Shaping a nanobody against a Spo0A domain

How can a binder cover a greasy patch while also satisfying the charged groups around it? That is the problem at this site on the sporulation initiation factor Spo0A C-terminal domain-containing protein from Fournierella sp., where leucine, phenylalanine and methionine lie among arginines and lysines.

Target sequence: MNEQTYEQQLDRMLAELSVSKRLFGYPMLRRAVLLVAERPALIGAVTKELYPLVAAEFGMVPHQVEGAIRRALVSAWEKGDKMVQKVYFDHTISEKRGRPTNSEFIADLAERLRSGRVF

Starting nanobody, 124 residues: QVQLVESGGGLVQAGGSLRLSCAASGRTSDIAFSGWFRQAPGKEREFVAAIDSEEDNTYYADSVKGRFTISRDNAKNTVYLQMNSLKPEDTAVYYCAALLVGDFSNPGELFSYWGQGTQVTVSS

Folding the sequences together gives this model.
């Protein structure tokens, strides 16, 4: 797979979802999604494997990665276009729960990269 | 381009305080994050603190949490590191670093621009 192509597609999706490049969680979220796109099993071990892998690359600890990603997603959900959010997450198990969890957001974007559905 | 210049380093006794400054010039409106790193002789450069430009979220290495405070003055395009309760283990060259919006070309690299460093020496 071409990692540069995934990076371009991911940045487009994050822009559509209004995830701010000025939040510390943007590069962490970006990296987490790319890792899961390469190794889907990581989504089943977010706390025990995914966040530690990202944290090591940034010289931080896993709870800081989780918190930074969460803050970026909270901001995006509050500021973003509700119709775009519906397009991305209408298939979420609980449509009334509101904002997806970090894991649900990461899994959805990683699957879109793997399937080629970037809209 | 962005240039970063650190100041405020020096010699201080253990238990003392220093305040480092990082003045940015050039395209400072494009800065997404600023941070501080340090490198002691014979050791790898290590993360100290970071602050983002949108919501001023801060992050600290465990070894400095509770003792160091990062802050930003947008009017002066300057980021500060207030270092309290200094220990001899804090002795290092301290580097200011920044990442600009859109500089995400290398996975695992957080910061693209670096200052020249300022020496902090904590005597016992």
């Amino acid at each position: 797979m071409n990692e540069q192509t995934y990076e371009q597609q991911l940045d487009r999706m994050l822009a559509e979802l209004s995830v701010s490049k000025r939040l510390f969680g943007y590069p962490m979220l970006r990296r987490a999604v790319l890792l899961v796109a390469e190794r889907p099993a990581l989504i089943g071990a977010v706390t025990k494997e995914l966040y530690p892998l990202v944290a090591a690359e940034f010289g931080m600890v896993p709870h800081q990665v989780e918190g930074a990603i969460r803050r970026a997603l909270v901001s995006a959900w509050e500021k973003g276009d509700k119709m775009v959010q519906k397009v991305y997450f209408d298939h979420t198990i609980s449509e009334k729960r509101g904002r997806p969890t970090n894991s649900e957001f990461i899994a959805d974007l990683a699957e879109r990269l793997r399937s080629g559905r970037v809209f | 381009q962005v240039q970063l210049v650190e100041s405020g380093g020096g010699l201080v006794q253990a238990g003392g305080s220093l305040r480092l400054s990082c003045a940015a010039s050039g395209r400072t409106s494009d800065i997404a994050f600023s941070g501080w790193f340090r490198q002691a002789p014979g050791k790898e450069r290590e993360f100290v603190a970071a602050i983002d430009s949108e919501e001023d979220n801060t992050y600290y290495a465990d070894s400095v949490k509770g003792r160091f405070t990062i802050s930003r003055d947008n009017a002066k395009n300057t980021v500060y590191l207030q270092m309290n309760s200094l220990k001899p283990e804090d002795t290092a060259v301290y580097y200011c670093a920044a990442l600009l919006v859109g500089d995400f070309s290398n996975p695992g690299e957080l910061f693209s621009y670096w200052g020249q460093g300022t020496q902090v020496t904590v005597s016992s």

None of these binders has been made or assayed, so every structure and binding effect is a prediction. Residues are numbered sequentially along each chain, not by an antibody scheme. All mutations are in the binder, whose binding loops are CDR1, CDR2 and CDR3. Each mutant is built on and compared with the parent sequence, the best design so far.

1. A32 in CDR1 rests against target R22, and N57 in CDR2 against target R71. Do A32E and N57Y make the nanobody a weaker binder? Yes, it is predicted to be far weaker, and both are dropped. The mutant cannot be placed reliably on the target, so there are no contacts to explain the loss.

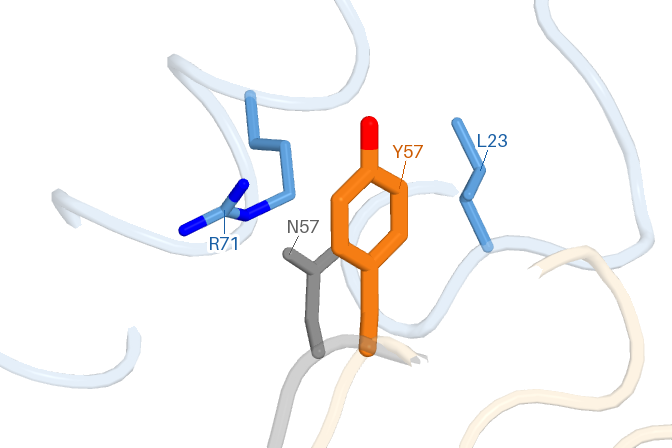
N57Y near target L23 and R71, with the old side chain gray, the new one orange and target residues blue. In every panel, a dashed line is a polar contact in that particular model; some don't hold up in repeat predictions, and the text doesn't count them.

2. Y59 in CDR2 touches target F24, M60 and A68 and hydrogen-bonds to R71, while L99 in CDR3 has no lasting contact. Should Y59M with L99K be considered a gain-of-binding mutant? Yes, it gains predicted binding and becomes the parent sequence. M59 lies against target F24, M28 and M60, a nonpolar cluster that may suit flexible methionine. K99 makes no stable contact, though an indirect contribution remains possible.

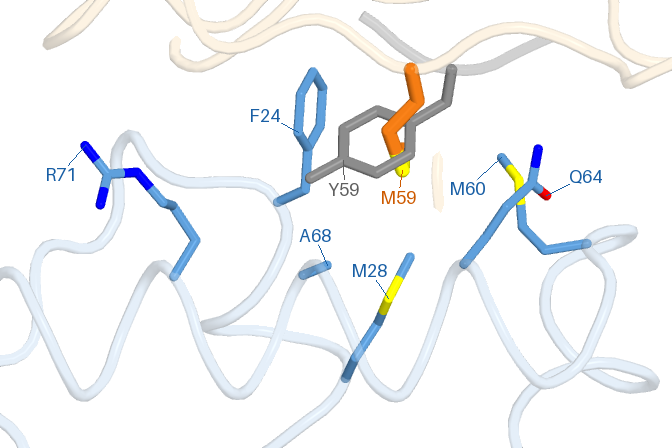
Y59M among target F24, M28, M60, A68 and R71.

3. In CDR2, D52 meets target L23 and F24, and M59 meets target F24, M28 and M60. Would you keep a mutant carrying D52Y and M59W? Drop it; predicted binding suffers greatly. No dependable bound arrangement emerges, perhaps because the bulky rings together crowd target F24.

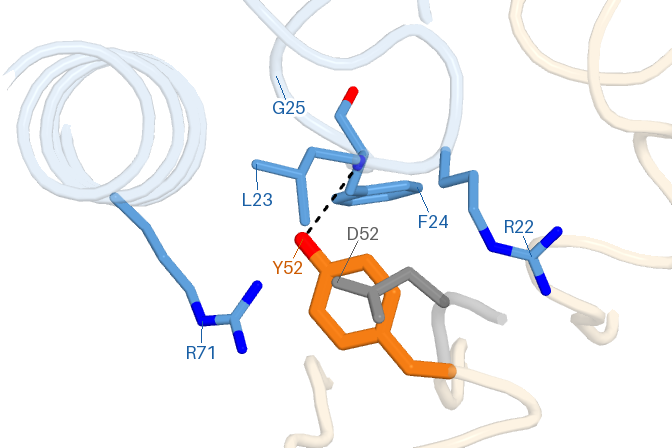
D52Y beside target R22, L23, F24 and R71.

4. In CDR3, S105 grazes target E7 and R30, and L110 sits on target P27 and F58. After S105G and L110F, does the nanobody bind more or less avidly? Apparently neither; modelled binding is about the same, and the parent sequence stays. F110 additionally reaches target F24 and M60, but the wider coverage brings no evident benefit.

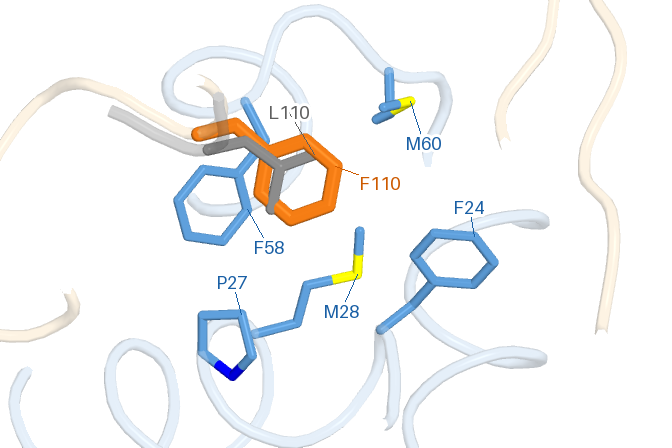
L110F with target F24, P27, F58 and M60.

5. Binder A32 contacts target R22, while N57 only brushes target L23, F24 and R71. Is the effect of A32Y with N57D on affinity enhancing, neutral or detrimental? Strongly detrimental, by prediction, so neither is kept. Y32 touches target K21 and R22, and D57 forms a salt bridge with target R71. However, binder V101 loses target R22 and binder L110 loses target P27, suggesting a disturbed CDR3 fit.

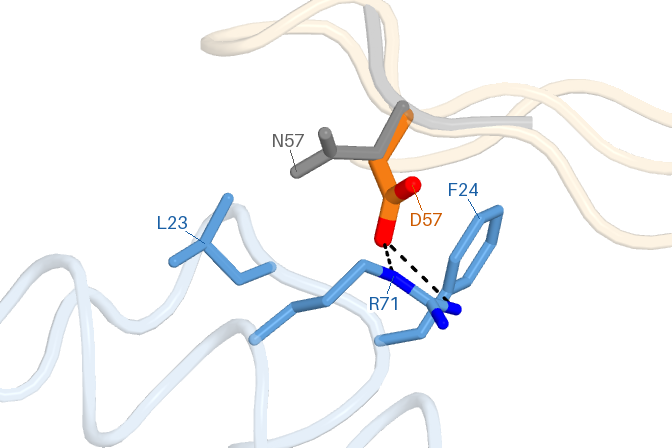
N57D near target L23, F24 and R71.

6. F33 in CDR1 covers target L23, F24 and P27, and binder D52 also touches L23 and F24. In which direction do F33N and D52M push binding? Sharply downward in the prediction, and both are discarded. N33 hydrogen-bonds to the target R22 backbone and touches F24, while M52 lies along target R22 to F24. The binder shifts, and its S29, I31 and A32 all release R22, which may account for the loss.

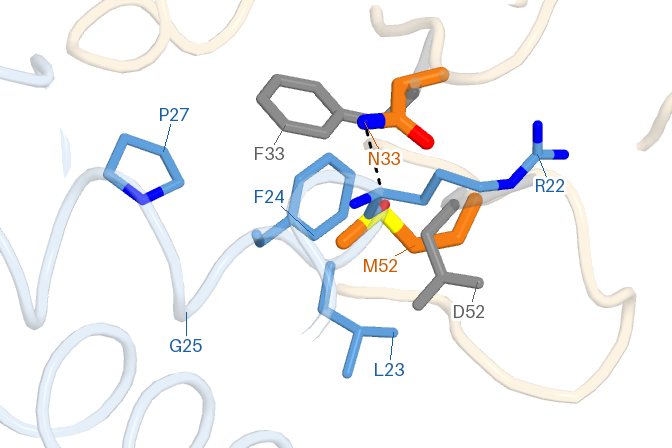
F33N and D52M with target R22, L23, F24 and P27.

7. In CDR2, A50 touches target F24 and S53 hydrogen-bonds to target R22. Do A50F and S53E weaken binding? Yes, computed binding is weaker, so the parent sequence stands. F50 reaches target F24 and M60, but binder M59 loses M60, and E53 only skims R22. The ring may merely displace a neighbour, while glutamate's charge apparently fails to replace the hydrogen bond.

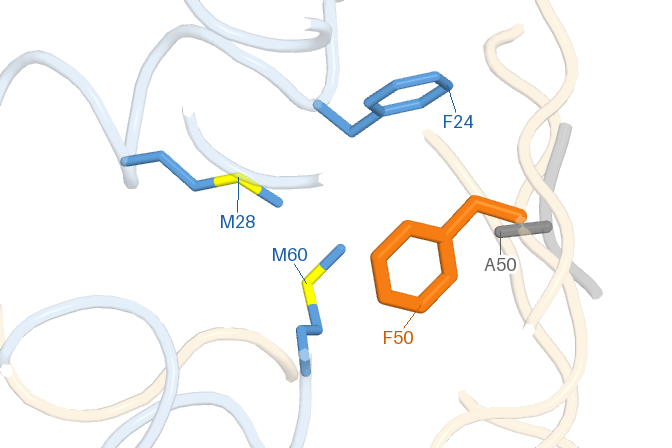
A50F beside target F24, M28 and M60.

8. Binder D52 leans on target L23 and F24, next to the hydrogen bond from binder S53 to target R22. Do D52S and S53Y amount to a gain of binding? No, the mutant loses predicted binding and is set aside. S52 keeps F24 and hydrogen-bonds to the R22 backbone, but Y53 hardly reaches R22. Losing the S53 bond is again a plausible cost.

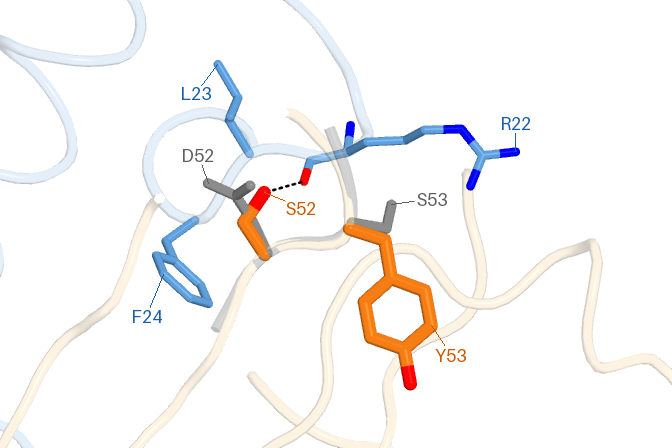
D52S and S53Y near target R22, L23 and F24.

9. I31 in CDR1 hydrogen-bonds through its backbone to target R22, and binder S105 grazes target E7 and R30. Would you keep I31V with S105A or drop it? Either way; predicted binding hardly shifts, and the parent sequence is retained. A105 has no persistent contact, while V31 preserves the backbone bond, which probably explains the tolerance.

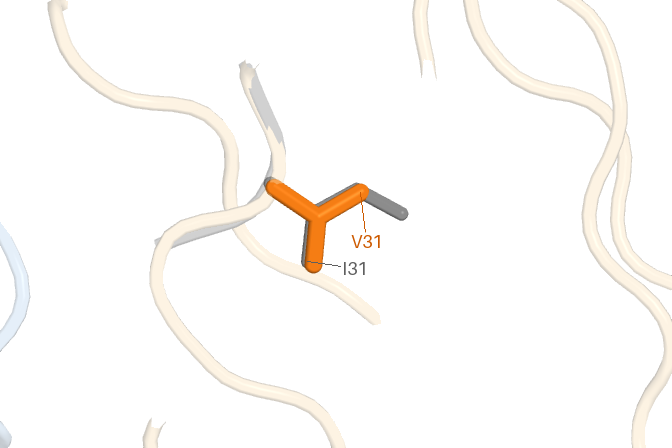
I31V, with no target residue close enough to draw.

10. Binder A32 sits against target R22, whereas F111 in CDR3 has no regular partner in this parent sequence. After A32G and F111Y, is binding more or less avid? Less avid, the prediction suggests, and neither is carried forward. G32 scarcely meets R22, and Y111 finds no partner either. Removing alanine's methyl group may cost a snug contact and loosen the loop.

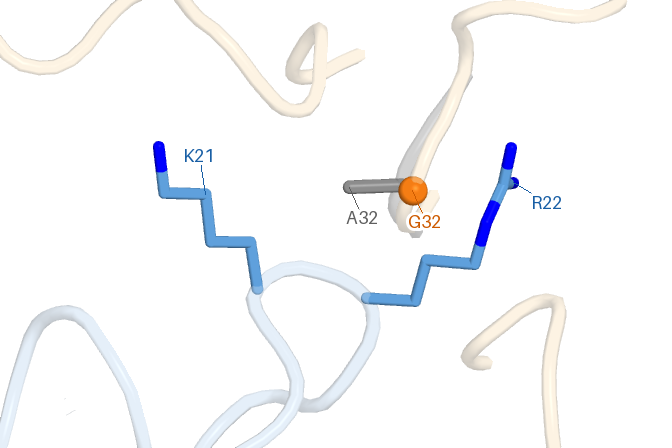
A32G beside target K21 and R22.

11. The backbone of S29 in CDR1 hydrogen-bonds to target R22, and G108 in CDR3 brushes target E57. How would you classify the effect of S29R with G108I on affinity? Roughly neutral, as modelled, leaving the parent sequence in place. R29 keeps the backbone bond, which needs no particular side chain, and I108 grazes target F58. Binder F104 loses target Y26 and P27 without apparent net cost.

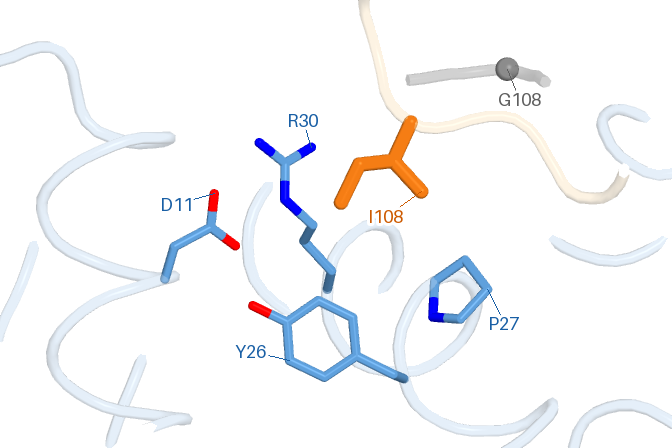
G108I, with the old binder laid onto the new pose, near target D11, Y26, P27 and R30.

12. Binder L110 contacts target P27 and F58, while F111 lacks a consistent contact. Which way do L110Y and F111W move binding? Downward, by prediction, so both are dropped. Y110 adds target E57, and W111 lightly touches target F58 and M60. Since phenylalanine is tolerated at 110, the tyrosine hydroxyl or the bulk at 111 is a likelier cause than the ring at 110.

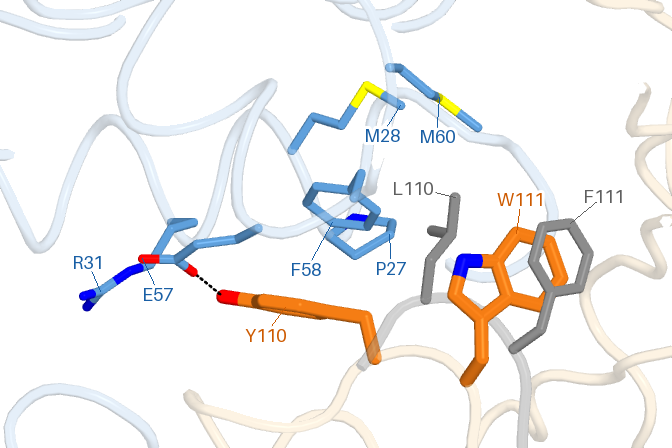
L110Y and F111W among target P27, E57, F58 and M60.

13. In CDR3, S105 skims target E7 and R30, and E109 skims target F58. Do S105H and E109I make a weaker binder? No, predicted binding is essentially unchanged, and the parent sequence stays. H105 comes near target E7, D11 and R30, and I109 near target E57 and F58, probably too glancingly to matter.

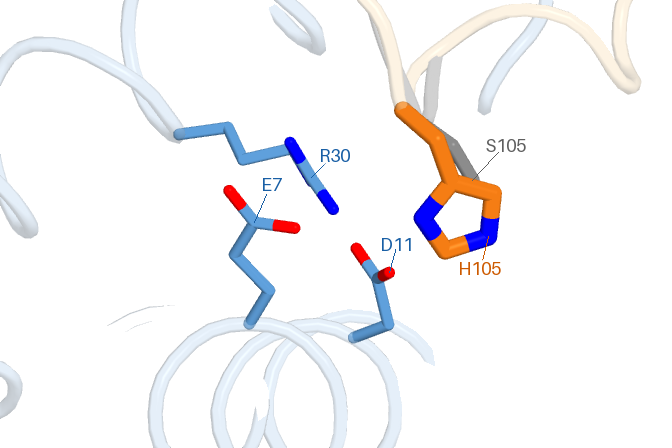
S105H near target E7, D11 and R30.

14. Binder A32 abuts target R22, and E109 just reaches target F58. Should A32D with E109V count as a gain of binding? No, the predicted loss is large, and the mutant is rejected. D32 forms a salt bridge with R22, but binder S29 and V101 lose that arginine, and binder F104 loses its backbone bond to target R30. V109 has no lasting contact. Isoleucine is tolerated at 109, so suspicion falls on position 32.

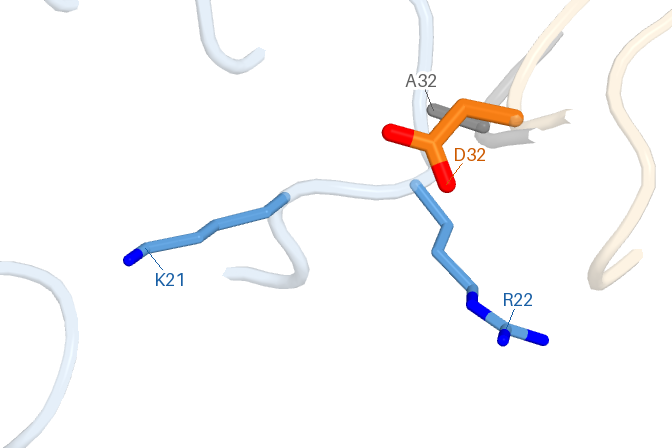
A32D beside target K21 and R22.

15. E55 in CDR2 touches target L23, hydrogen-bonds to S75 and forms a salt bridge with K79, while binder E109 grazes target F58. Would you keep E55D with E109K? Either choice serves; computed binding is about level, and the parent sequence remains. K109 still grazes F58. The shorter D55 retains only the K79 salt bridge, which may be enough here.

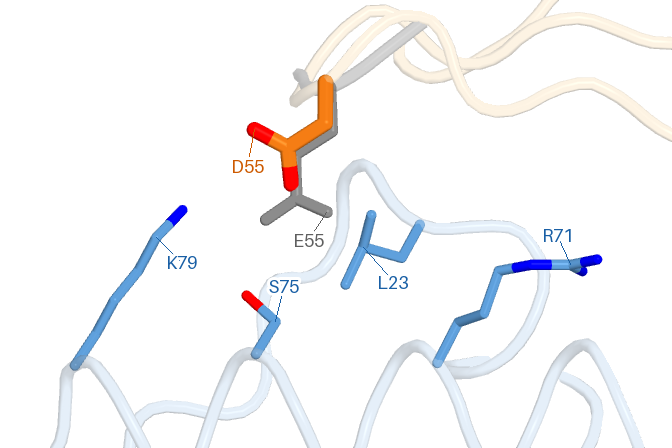
E55D with target L23, R71, S75 and K79.

16. Binder F33 lies over target L23, F24 and P27, and E55 engages target L23, S75 and K79. After F33R and E55D, does the nanobody bind more or less avidly? More avidly, the prediction indicates, and this becomes the parent sequence. R33 stretches along target R22, L23, F24 and P27 and hydrogen-bonds to the K21 and L23 backbones. D55 keeps its salt bridge and binder L110 gains target F24 and M28, although binder S29 and I31 lose their bonds to R22. E55D appears neutral in the previous pairing, so arginine, with its nonpolar stem and polar tip, is the likelier contributor.

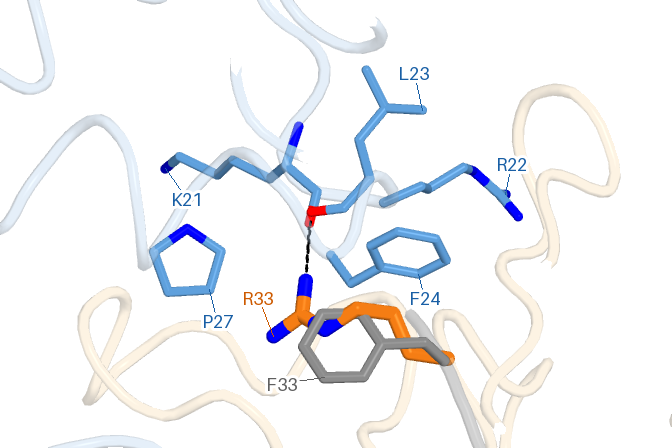
F33R among target K21, R22, L23, F24 and P27.

17. Binder R33 bonds to the target K21 and L23 backbones and touches R22, L23, F24 and P27, while binder M59 meets target F24 and M60. Are R33W and M59Y together enhancing, neutral or detrimental? Enhancing for predicted affinity, and both are carried forward. W33 covers R22, L23, F24 and P27 without arginine's hydrogen bonds, and Y59 lies against target F24, A68 and R71. Binder S29 and I31 regain their backbone bonds to R22, and binder T58 adds one to R71. The rings may fill the site while letting the backbone settle, though neither can be credited alone.

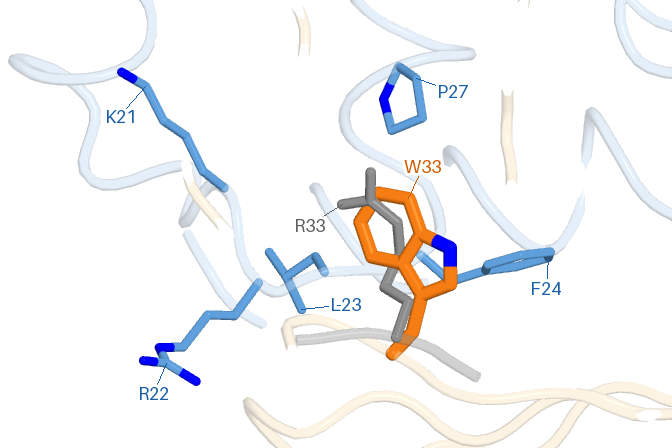
R33W among target K21, R22, L23, F24 and P27.

This mutant is the best overall and is predicted to bind far better than the start. It carries F33W, E55D and L99K, with tyrosine restored at 59.

Final sequence: QVQLVESGGGLVQAGGSLRLSCAASGRTSDIAWSGWFRQAPGKEREFVAAIDSEDDNTYYADSVKGRFTISRDNAKNTVYLQMNSLKPEDTAVYYCAAKLVGDFSNPGELFSYWGQGTQVTVSS

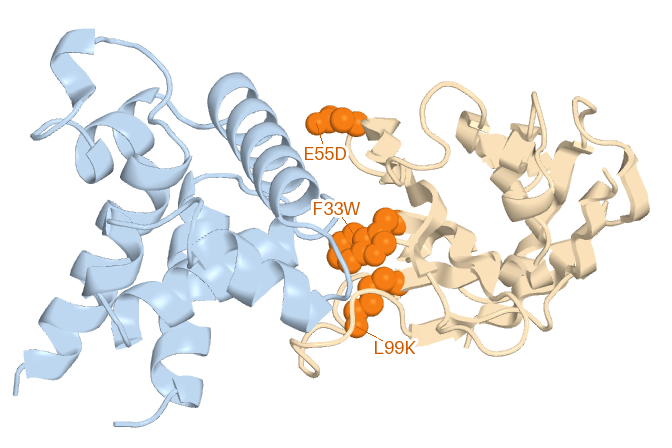
The final complex, with the target pale blue, the binder pale orange and side chains that differ from the start as orange spheres.

What does this target want from a binder? The predictions favor a close fit around target R22, L23 and F24. Binder position 33 does best with a large side chain spanning that loop and target P27, especially tryptophan paired with tyrosine at 59, although methionine also serves at 59. Leucine or phenylalanine at binder 110 suits the nonpolar surface at target P27 and F58, and acidic side chains at binder 54 and 55 pair with target K79.

The predictions also favor keeping binder A32, D52 and S53, compact residues close to the target loop. Every mutant that replaces one fares worse, though always alongside another mutation. They argue against pairing tyrosine at 110 with tryptophan at 111, and against adding a salt bridge at the expense of existing contacts. Peripheral binder positions such as 105, 108 and 109 appear to offer little gain.